# Mutating a nanobody against an eL8-family protein

The target was a ribosomal protein eL8/eL30/eS12/Gadd45 domain-containing protein from Gemmatimonadota.

Target sequence: MAEGIPRPIPPPERALADILGLAARARALVHGTDMTRKAVREGEVRSVLLAGDAAPAQAQKLVPLLEARRVPFHVCLSREALGFAIGRGPVSAVGITNDSFAKRVAVLVAALSSPQG

Starting nanobody, numbered sequentially along the chain: QLQLQESGPGLVKPSETLSLTCTVSGGSISDSFSHWGWIRQPPGKGLEWIGDIYFARSTVYNPSLENRVTISVDTSKNQFSLKLSSVTAADTAVYYCARKLYHLGSLRLEIVRGQGTLVTVSS

Predicted complex (target, then binder):
């Protein structure tokens, strides 16, 4: 977060990647569109992170289900960056299954989407 | 075209509750793909996210504020609101309401925010 004139701060993307890595090691997330949809149907997912370059067909499979189940989602990172953060190849979606990690992710995603003005 | 306007008291006493309303015109608060949120900027500091309301009833809050924050929607008035309890001088800031819209075709985030309103916490 910047004051009036932006100041150097650690990139929120690195902090987000670190949190996602911790969540993966804690088994507090599922990854991939199909596994995320399954976990949402089972009531396990607290929030979803979609990659910004996910194919529209992938988003269309997932977002209507999230709306029906009242599961919030965010869009950030590339598929490559999201996959790398969790120790995988490129990934279009991650479902976070733990409230504490979901809240920490929401803060960092908000930082990435906030205007610097 | 969509416009957002913050309203509420500009001065709040310590320990009391800060209460702001965002009036939405040129669009519907009930839009499924919009997140409606509050952010603030303390004097000389960067923007701080407060929280969002999603699907007109689901909320996600900044964990540093979550014990003191409530965001709610009044669909009949096309408004959403912020309540922040037990305020201190640290809560002095310009408060903005915002719409975050996700474009499914491109997954791009579009943000529209109000002009902001200064709230000062002072005796």
């Amino acid at each position: 977060m910047a004051e009036g004139i932006p100041r150097p701060i650690p990139p929120p993307e690195r902090a987000l990647a670190d949190i996602l890595g911790l969540a993966a090691r804690a088994r507090a997330l599922v990854h991939g569109t199909d596994m995320t949809r399954k976990a949402v149907r089972e009531g396990e997912v607290r929030s979803v992170l979609l990659a910004g370059d996910a194919a529209p067909a992938q988003a269309q499979k997932l977002v209507p289900l999230l709306e029906a189940r009242r599961v919030p989602f965010h869009v950030c990172l590339s598929r490559e960056a999201l996959g790398f953060a969790i120790g995988r190849g490129p990934v279009s979606a991650v479902g976070i299954t733990n409230d504490s990690f979901a809240k920490r992710v929401a803060v960092l995603v908000a930082a990435l989407s906030s205007p610097q003005g | 075209q969509l416009q957002l306007q913050e309203s509420g008291p500009g001065l709040v006493k310590p320990s009391e509750t800060l209460s702001l309303t965002c009036t939405v015109s040129g669009g519907s608060i009930s839009d499924s793909f919009s997140h409606w949120g509050w952010i603030r900027q303390p004097p000389g500091k960067g923007l701080e996210w407060i929280g969002d309301i999603y699907f007109a009833r689901s909320t996600v809050y900044n964990p540093s504020l979550e014990n003191r924050v409530t965001i709610s929607v009044d669909t009949s008035k096309n408004q959403f609101s912020l309540k922040l309890s037990s305020v201190t001088a640290a809560d002095t800031a310009v408060y903005y309401c915002a719409r975050k819209l996700y474009h499914l075709g491109s997954l791009r985030l579009e943000i529209v925010r109000g002009q902001g309103t200064l709230v000062t916490v002072s005796s």

All structures and effects on binding described here were predicted by computation, and none was measured.

1. With Gly105Tyr swapped in, the binder was predicted to bind about as well as the starting design. Gly105, in the binder's CDR3 loop, had no steady contact with the target. The tyrosine variant could not be placed on the target with confidence, so what the added ring did remained unclear. The starting design stayed the running best.

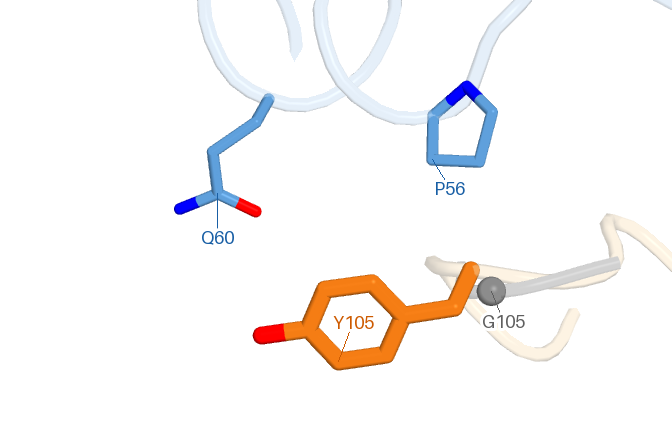
Gly105Tyr, with the old residue in gray, the new side chain in orange and target residues Pro56 and Gln60 in blue. Dashes in these pictures mark polar contacts in a single prediction; the discussion ignores those that don't recur across predictions.

2. As a variant of the running best, Tyr102Phe was a weaker predicted binder and was dropped. Tyr102 in CDR3 had rested against the target's strand residues Phe73 and Val75. Phenylalanine keeps the ring and lacks only the hydroxyl, which suggested that this polar group mattered, although the variant gave no reliable pose to show how.

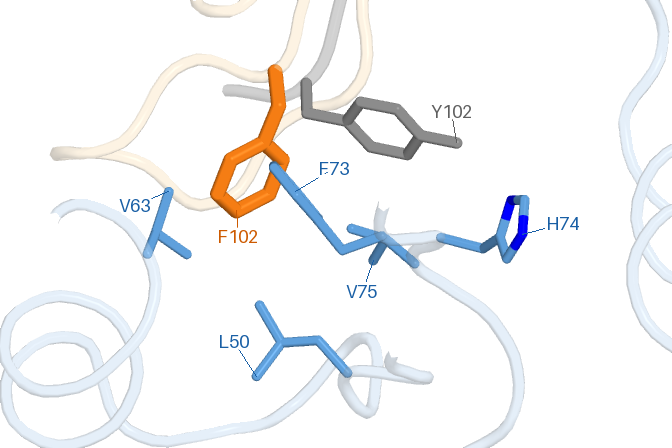
Tyr102Phe, shown with target residues Leu50, Val63, Phe73, His74 and Val75.

3. The computed verdict on Arg57Ile with Lys100Asp was reduced binding, and neither was kept. Arg57 in CDR2 had sat near the target's Arg70, another positive charge, while Lys100 in CDR3 had grazed the target's Ala110 and Ser113. Reversing the charge at position 100 may have cost more than easing the repulsion gained, but the mutations came together and the new pose was uncertain.

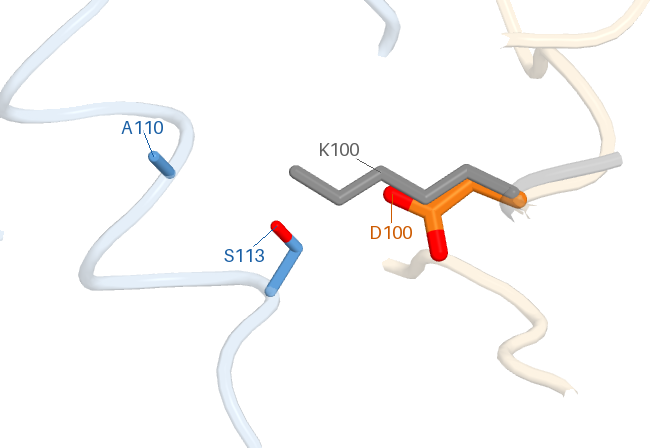
Lys100Asp, with the variant laid onto the earlier design's pose beside target residues Ala110 and Ser113.

4. Swapping in His35Leu and Leu109Gly left a weaker predicted binder, which was set aside. His35 in CDR1 had lightly touched the target's Phe73, and Leu109 in CDR3 had leaned on the target's Ser113. One mutation removed a side chain capable of hydrogen bonding, and the other traded packing surface for backbone flexibility. Either could have hurt, and there was no dependable model of the complex.

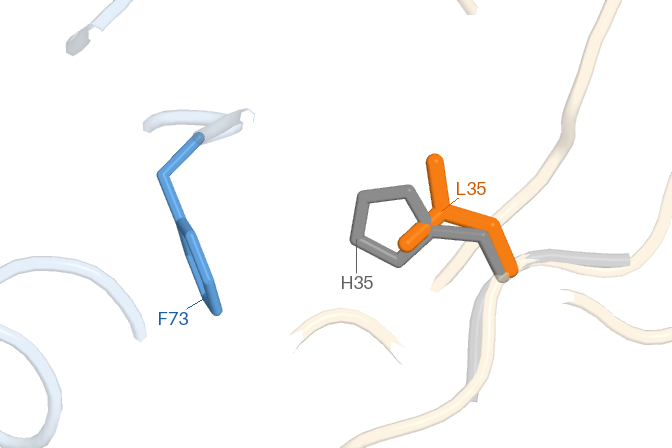
His35Leu, with the variant overlaid on the earlier design's pose beside target residue Phe73.

5. Compared with the running best, Lys100Gln was expected to bind more weakly, so lysine stayed. Glutamine is also long and polar, but it is uncharged. Lysine's charge or extra reach may have been useful, though its faint contacts with the target's Ala110 and Ser113 did not explain the loss, and the variant's placement was unresolved.

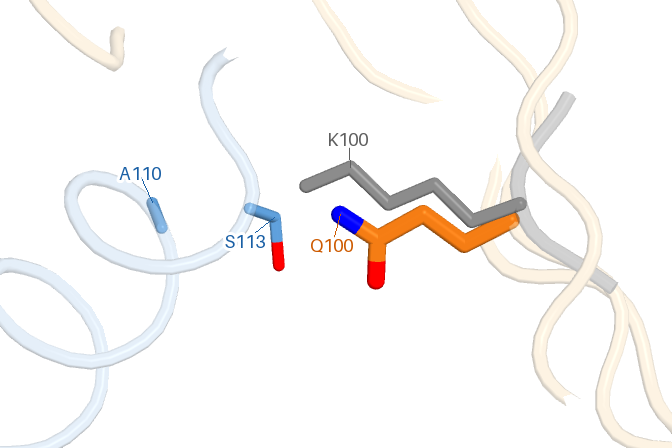
Lys100Gln, shown with target residues Ala110 and Ser113.

6. For Arg57Gln with Lys100Ile, the predicted verdict was reduced binding, and the pair was discarded. It removed the binder's positive charge near the target's Arg70 and made position 100 hydrophobic, and no trustworthy pose emerged. Aspartate, glutamine and isoleucine at position 100 had now all accompanied a loss. That pointed to a preference for lysine, although only glutamine had been tested alone.

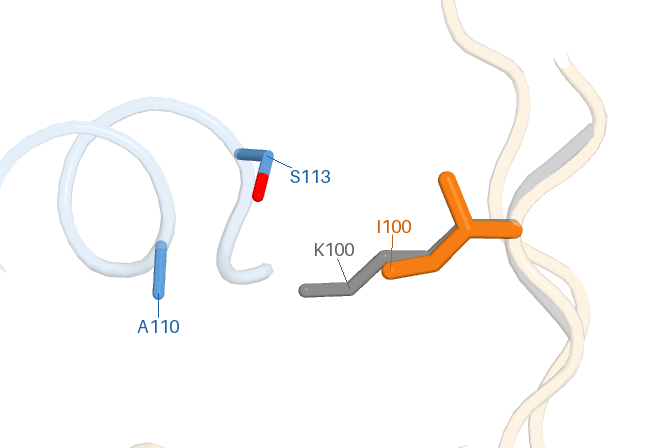
Lys100Ile, with the variant laid onto the earlier design's pose near target residues Ala110 and Ser113.

7. With His103Tyr swapped in, the nanobody ended up a far stronger predicted binder and became the running best. His103 in CDR3 had made no steady target contact, and the tyrosine only brushed the target's Gly52. The new packing appeared elsewhere: the binder's Ser32 met the target's Phe73, and the binder's Phe33 and Leu104 both met the target's Val75. The benefit therefore seemed indirect, perhaps a change in how the loops settled against the target's strand.

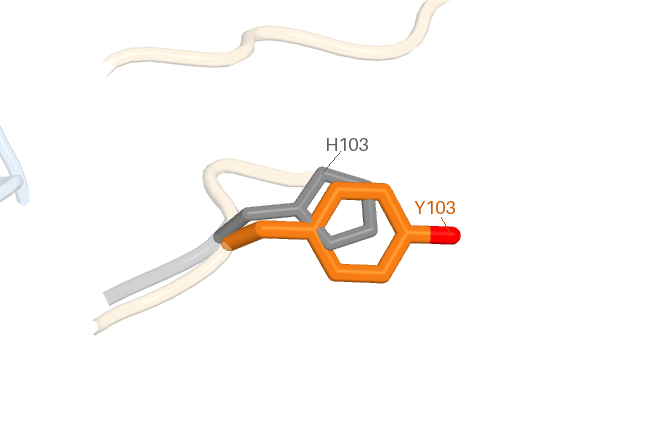
His103Tyr, with the old binder laid onto the new pose and no target residue close enough to draw.

8. As a variant of the new running best, Phe55Tyr was a weaker binder in the prediction and was not retained. Phe55 in CDR2 had nestled among the target's Glu67, Arg70, Val71, Pro72 and Phe73, whereas tyrosine kept only the Glu67 contact. Its hydroxyl may have been too bulky or too polar for that snug site. New packing of the binder's His35 and Ser58 on the target's His74 and Pro72, respectively, did not compensate.

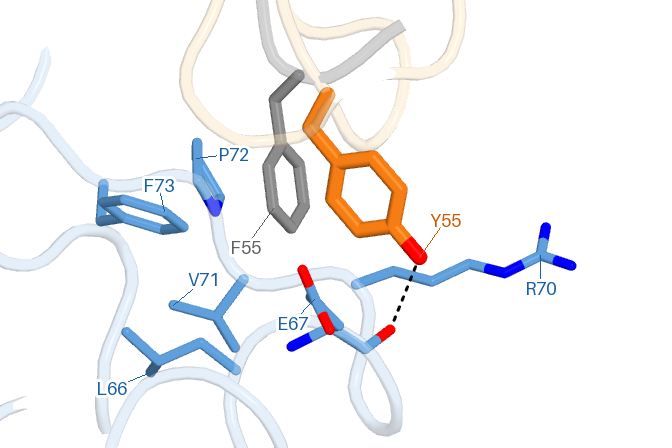
Phe55Tyr, shown with target residues Leu66, Glu67, Arg70, Val71, Pro72 and Phe73.

9. The verdict on Tyr54Asn was improved predicted binding, and it joined His103Tyr in the running best. Tyr54 in CDR2 had lain against the target's His74, while the smaller asparagine only skimmed the target's Pro72. The binder's His35 now packed against the target's His74 and hydrogen-bonded to the backbone of its Phe73. The binder's Phe55 also gained a backbone hydrogen bond to the target's Arg70, although the binder's Leu107 lost contact with the target's Asp53. Removing the large ring plausibly gave its neighbors room to fit the strand.

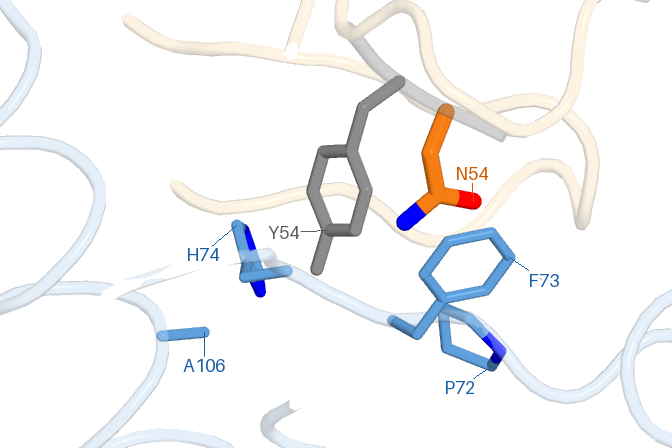
Tyr54Asn, shown with target residues Pro72, Phe73, His74 and Ala106.

10. Swapping in Leu107Asn left modelled binding about level with the running best, so leucine stayed. Both side chains at this CDR3 position lay against the target's loop residue Gly52. The variant added a backbone-to-backbone hydrogen bond with that glycine, plus packing between the binder's Val60 and the target's Ala110. These extra contacts brought no clear advantage.

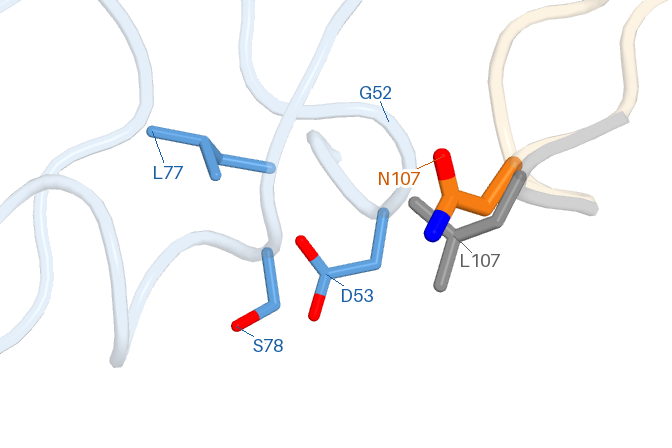
Leu107Asn, shown with target residues Gly52, Asp53, Leu77 and Ser78.

11. Relative to the running best, Ile111His was a far weaker predicted binder and was dropped. Ile111 in CDR3 had packed against Pro115, near the end of the target chain. A branched hydrocarbon suits proline's nonpolar ring, and the more polar histidine probably matched it poorly. That remained an inference, because the variant could not be positioned reliably.

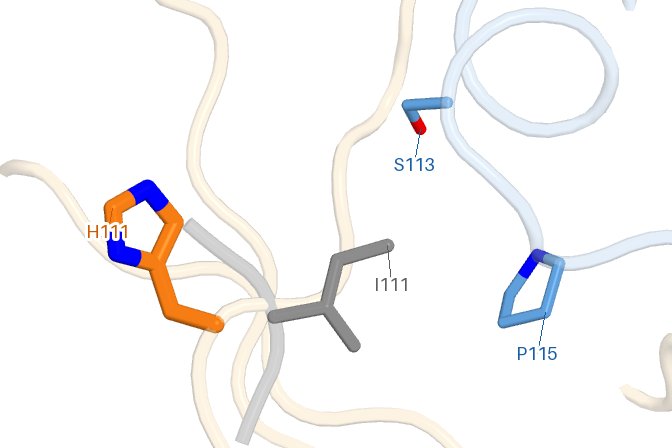
Ile111His, with the variant overlaid on the earlier design's pose beside target residues Ser113 and Pro115.

12. The computed verdict on Arg57Leu with Leu104His was sharply reduced binding, and neither was carried forward. Leucine at position 57 removed the like-charge pairing with the target's Arg70 and made only glancing contact with it. In CDR3, Leu104 had packed against the target's Val75, but histidine found no steady partner. Losing that hydrophobic contact was a plausible cause, though neither mutation was tested separately.

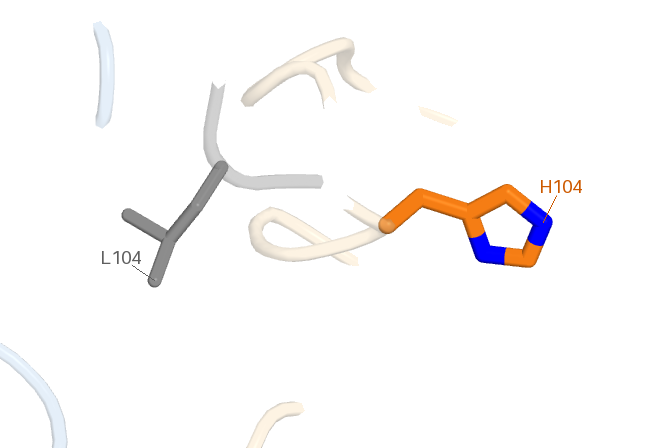
Leu104His, with the old binder laid onto the new pose and no target residue near enough to show.

13. With Ser58Leu swapped in, the binder ended up weaker in the prediction, and serine was retained. Both residues at this CDR2 position touched the target's Pro72, so the larger side chain gained no new partner. Meanwhile, the binder's Lys100 lost its packing against the target's Ser114. The extra bulk may have shifted how the nanobody sat.

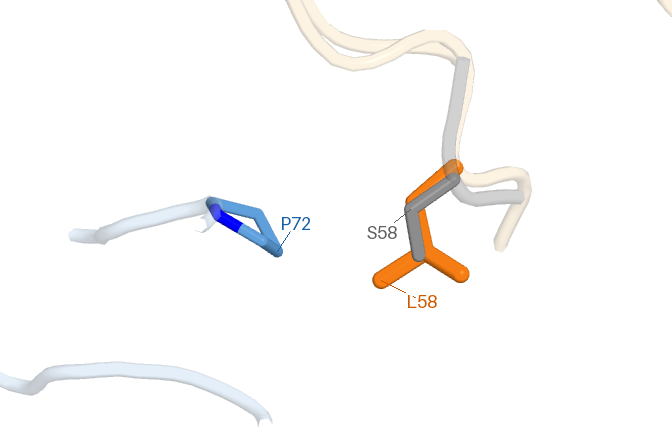
Ser58Leu, shown with target residue Pro72.

14. As a variant of the running best, Phe55Val with Ser58Ile was expected to bind far more weakly and was discarded. The binder's Phe55 had contacted the target's Glu67 and the stretch from Arg70 to Phe73, while the binder's Ser58 had touched Pro72 within that stretch. Valine was probably too short to replace the ring, and isoleucine may have crowded position 58. The pose was uncertain, and the two effects could not be separated.

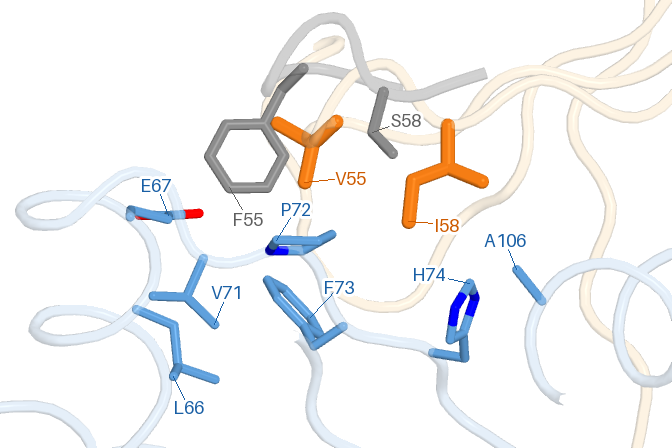
Phe55Val and Ser58Ile, shown with target residues including Glu67, Val71, Pro72, Phe73 and His74.

15. For His35Lys with Leu109Ile, the verdict was greatly reduced predicted binding, leaving the running best unchanged. The binder's His35 had hydrogen-bonded to the target's Phe73 backbone and rested on its His74, a pair of contacts that a flexible, charged lysine might struggle to reproduce. The mutation at binder position 109, which had contacted the target's Ser113, was chemically milder. Still, with two mutations and no reliable pose, the loss could not be assigned to either.

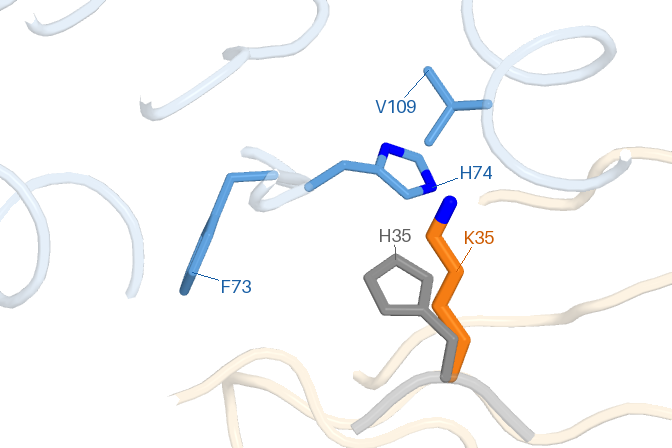
His35Lys, with the variant laid onto the earlier design's pose beside target residues Phe73, His74 and Val109.

16. Swapping in Leu109Thr gave a nanobody predicted to bind much like the running best, which stayed in place. Threonine packed against the target's Ser113, as leucine had. This contact with a small polar residue apparently did not require a large hydrophobic side chain.

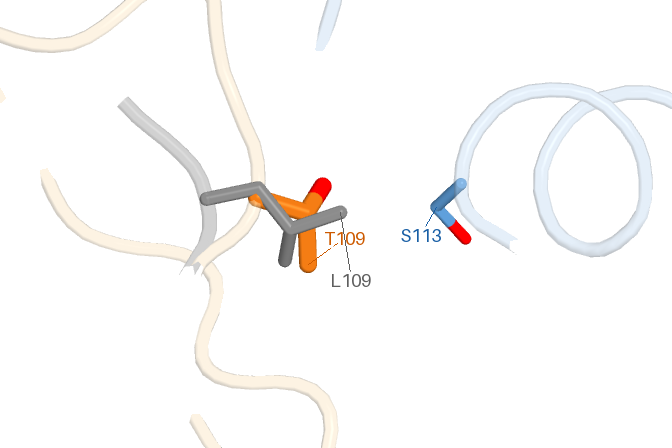
Leu109Thr, shown with target residue Ser113.

17. As a variant of the running best, Tyr103Asn with Leu109Val was a stronger predicted binder, and both mutations were kept. The binder's Asn103 only grazed the target's Val75, as the tyrosine had, and the binder's Val109 preserved the contact with the target's Ser113. Elsewhere, the binder's His35 gained a hydrogen bond to the target's His74. The target's Ser113 gained packing from the binder's Tyr102 and lost a hydrogen bond from the binder's Lys100. The smaller side chains may have let the interface resettle, but neither could be credited alone.

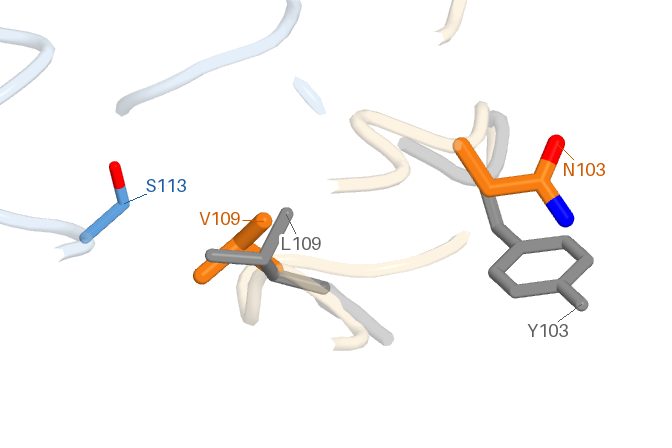
Leu109Val and Tyr103Asn, shown with target residue Ser113.

Variant 17 was the best design overall. It differed from the start by Tyr54Asn, His103Asn (by way of tyrosine) and Leu109Val. Its interface was modelled with confidence, and its predicted binding was far stronger than the starting design's.

Final nanobody: QLQLQESGPGLVKPSETLSLTCTVSGGSISDSFSHWGWIRQPPGKGLEWIGDINFARSTVYNPSLENRVTISVDTSKNQFSLKLSSVTAADTAVYYCARKLYNLGSLRVEIVRGQGTLVTVSS

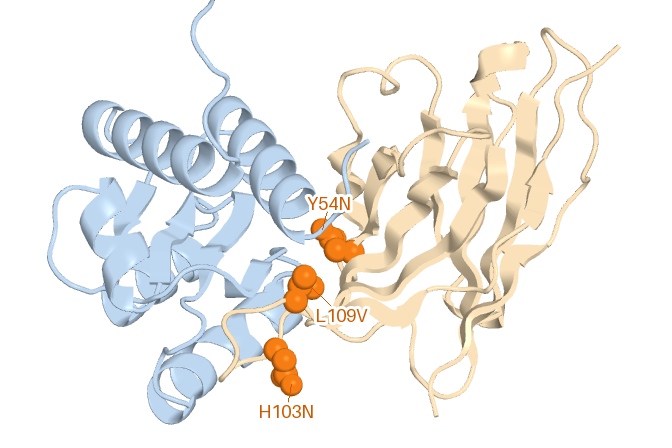
The whole final complex, with the target in pale blue, the binder in pale orange and the side chains that differ from the start as orange spheres.

Against this target, the predictions favored covering the strand from Phe73 to Val75, and the loop before it, with rings and hydrophobic side chains. On the binder, that meant phenylalanine at 55, histidine at 35 for packing and hydrogen bonds, and tyrosine at 102, which in the final model also hydrogen-bonded to the target's Ser113. The binder's Phe33 and Leu104 both covered the target's Val75. Support for His35 and Leu104 came from contacts and paired mutations, and Phe33 was never varied.

Near the target's C-terminus, the predictions favored a binder with lysine at 100 beside the target's Ser113 and Ser114, and isoleucine at 111 for its Pro115. The unmutated framework contributed too. The binder's Ile39 and Leu47 met the target's Pro115, the binder's Trp49 lay against the target's Ala110, and the binder's Glu66 formed a salt bridge with the target's Lys103.

Around these anchors, the predictions favored modest side chains on the binder: asparagine at 54, serine at 58, and asparagine at 103 together with valine at 109, where threonine was also tolerated. They argued against adding a hydroxyl at 55 or removing one at 102, adding bulk at 58, replacing Lys100, or putting histidine in place of the hydrophobic residue at 111 and probably 104.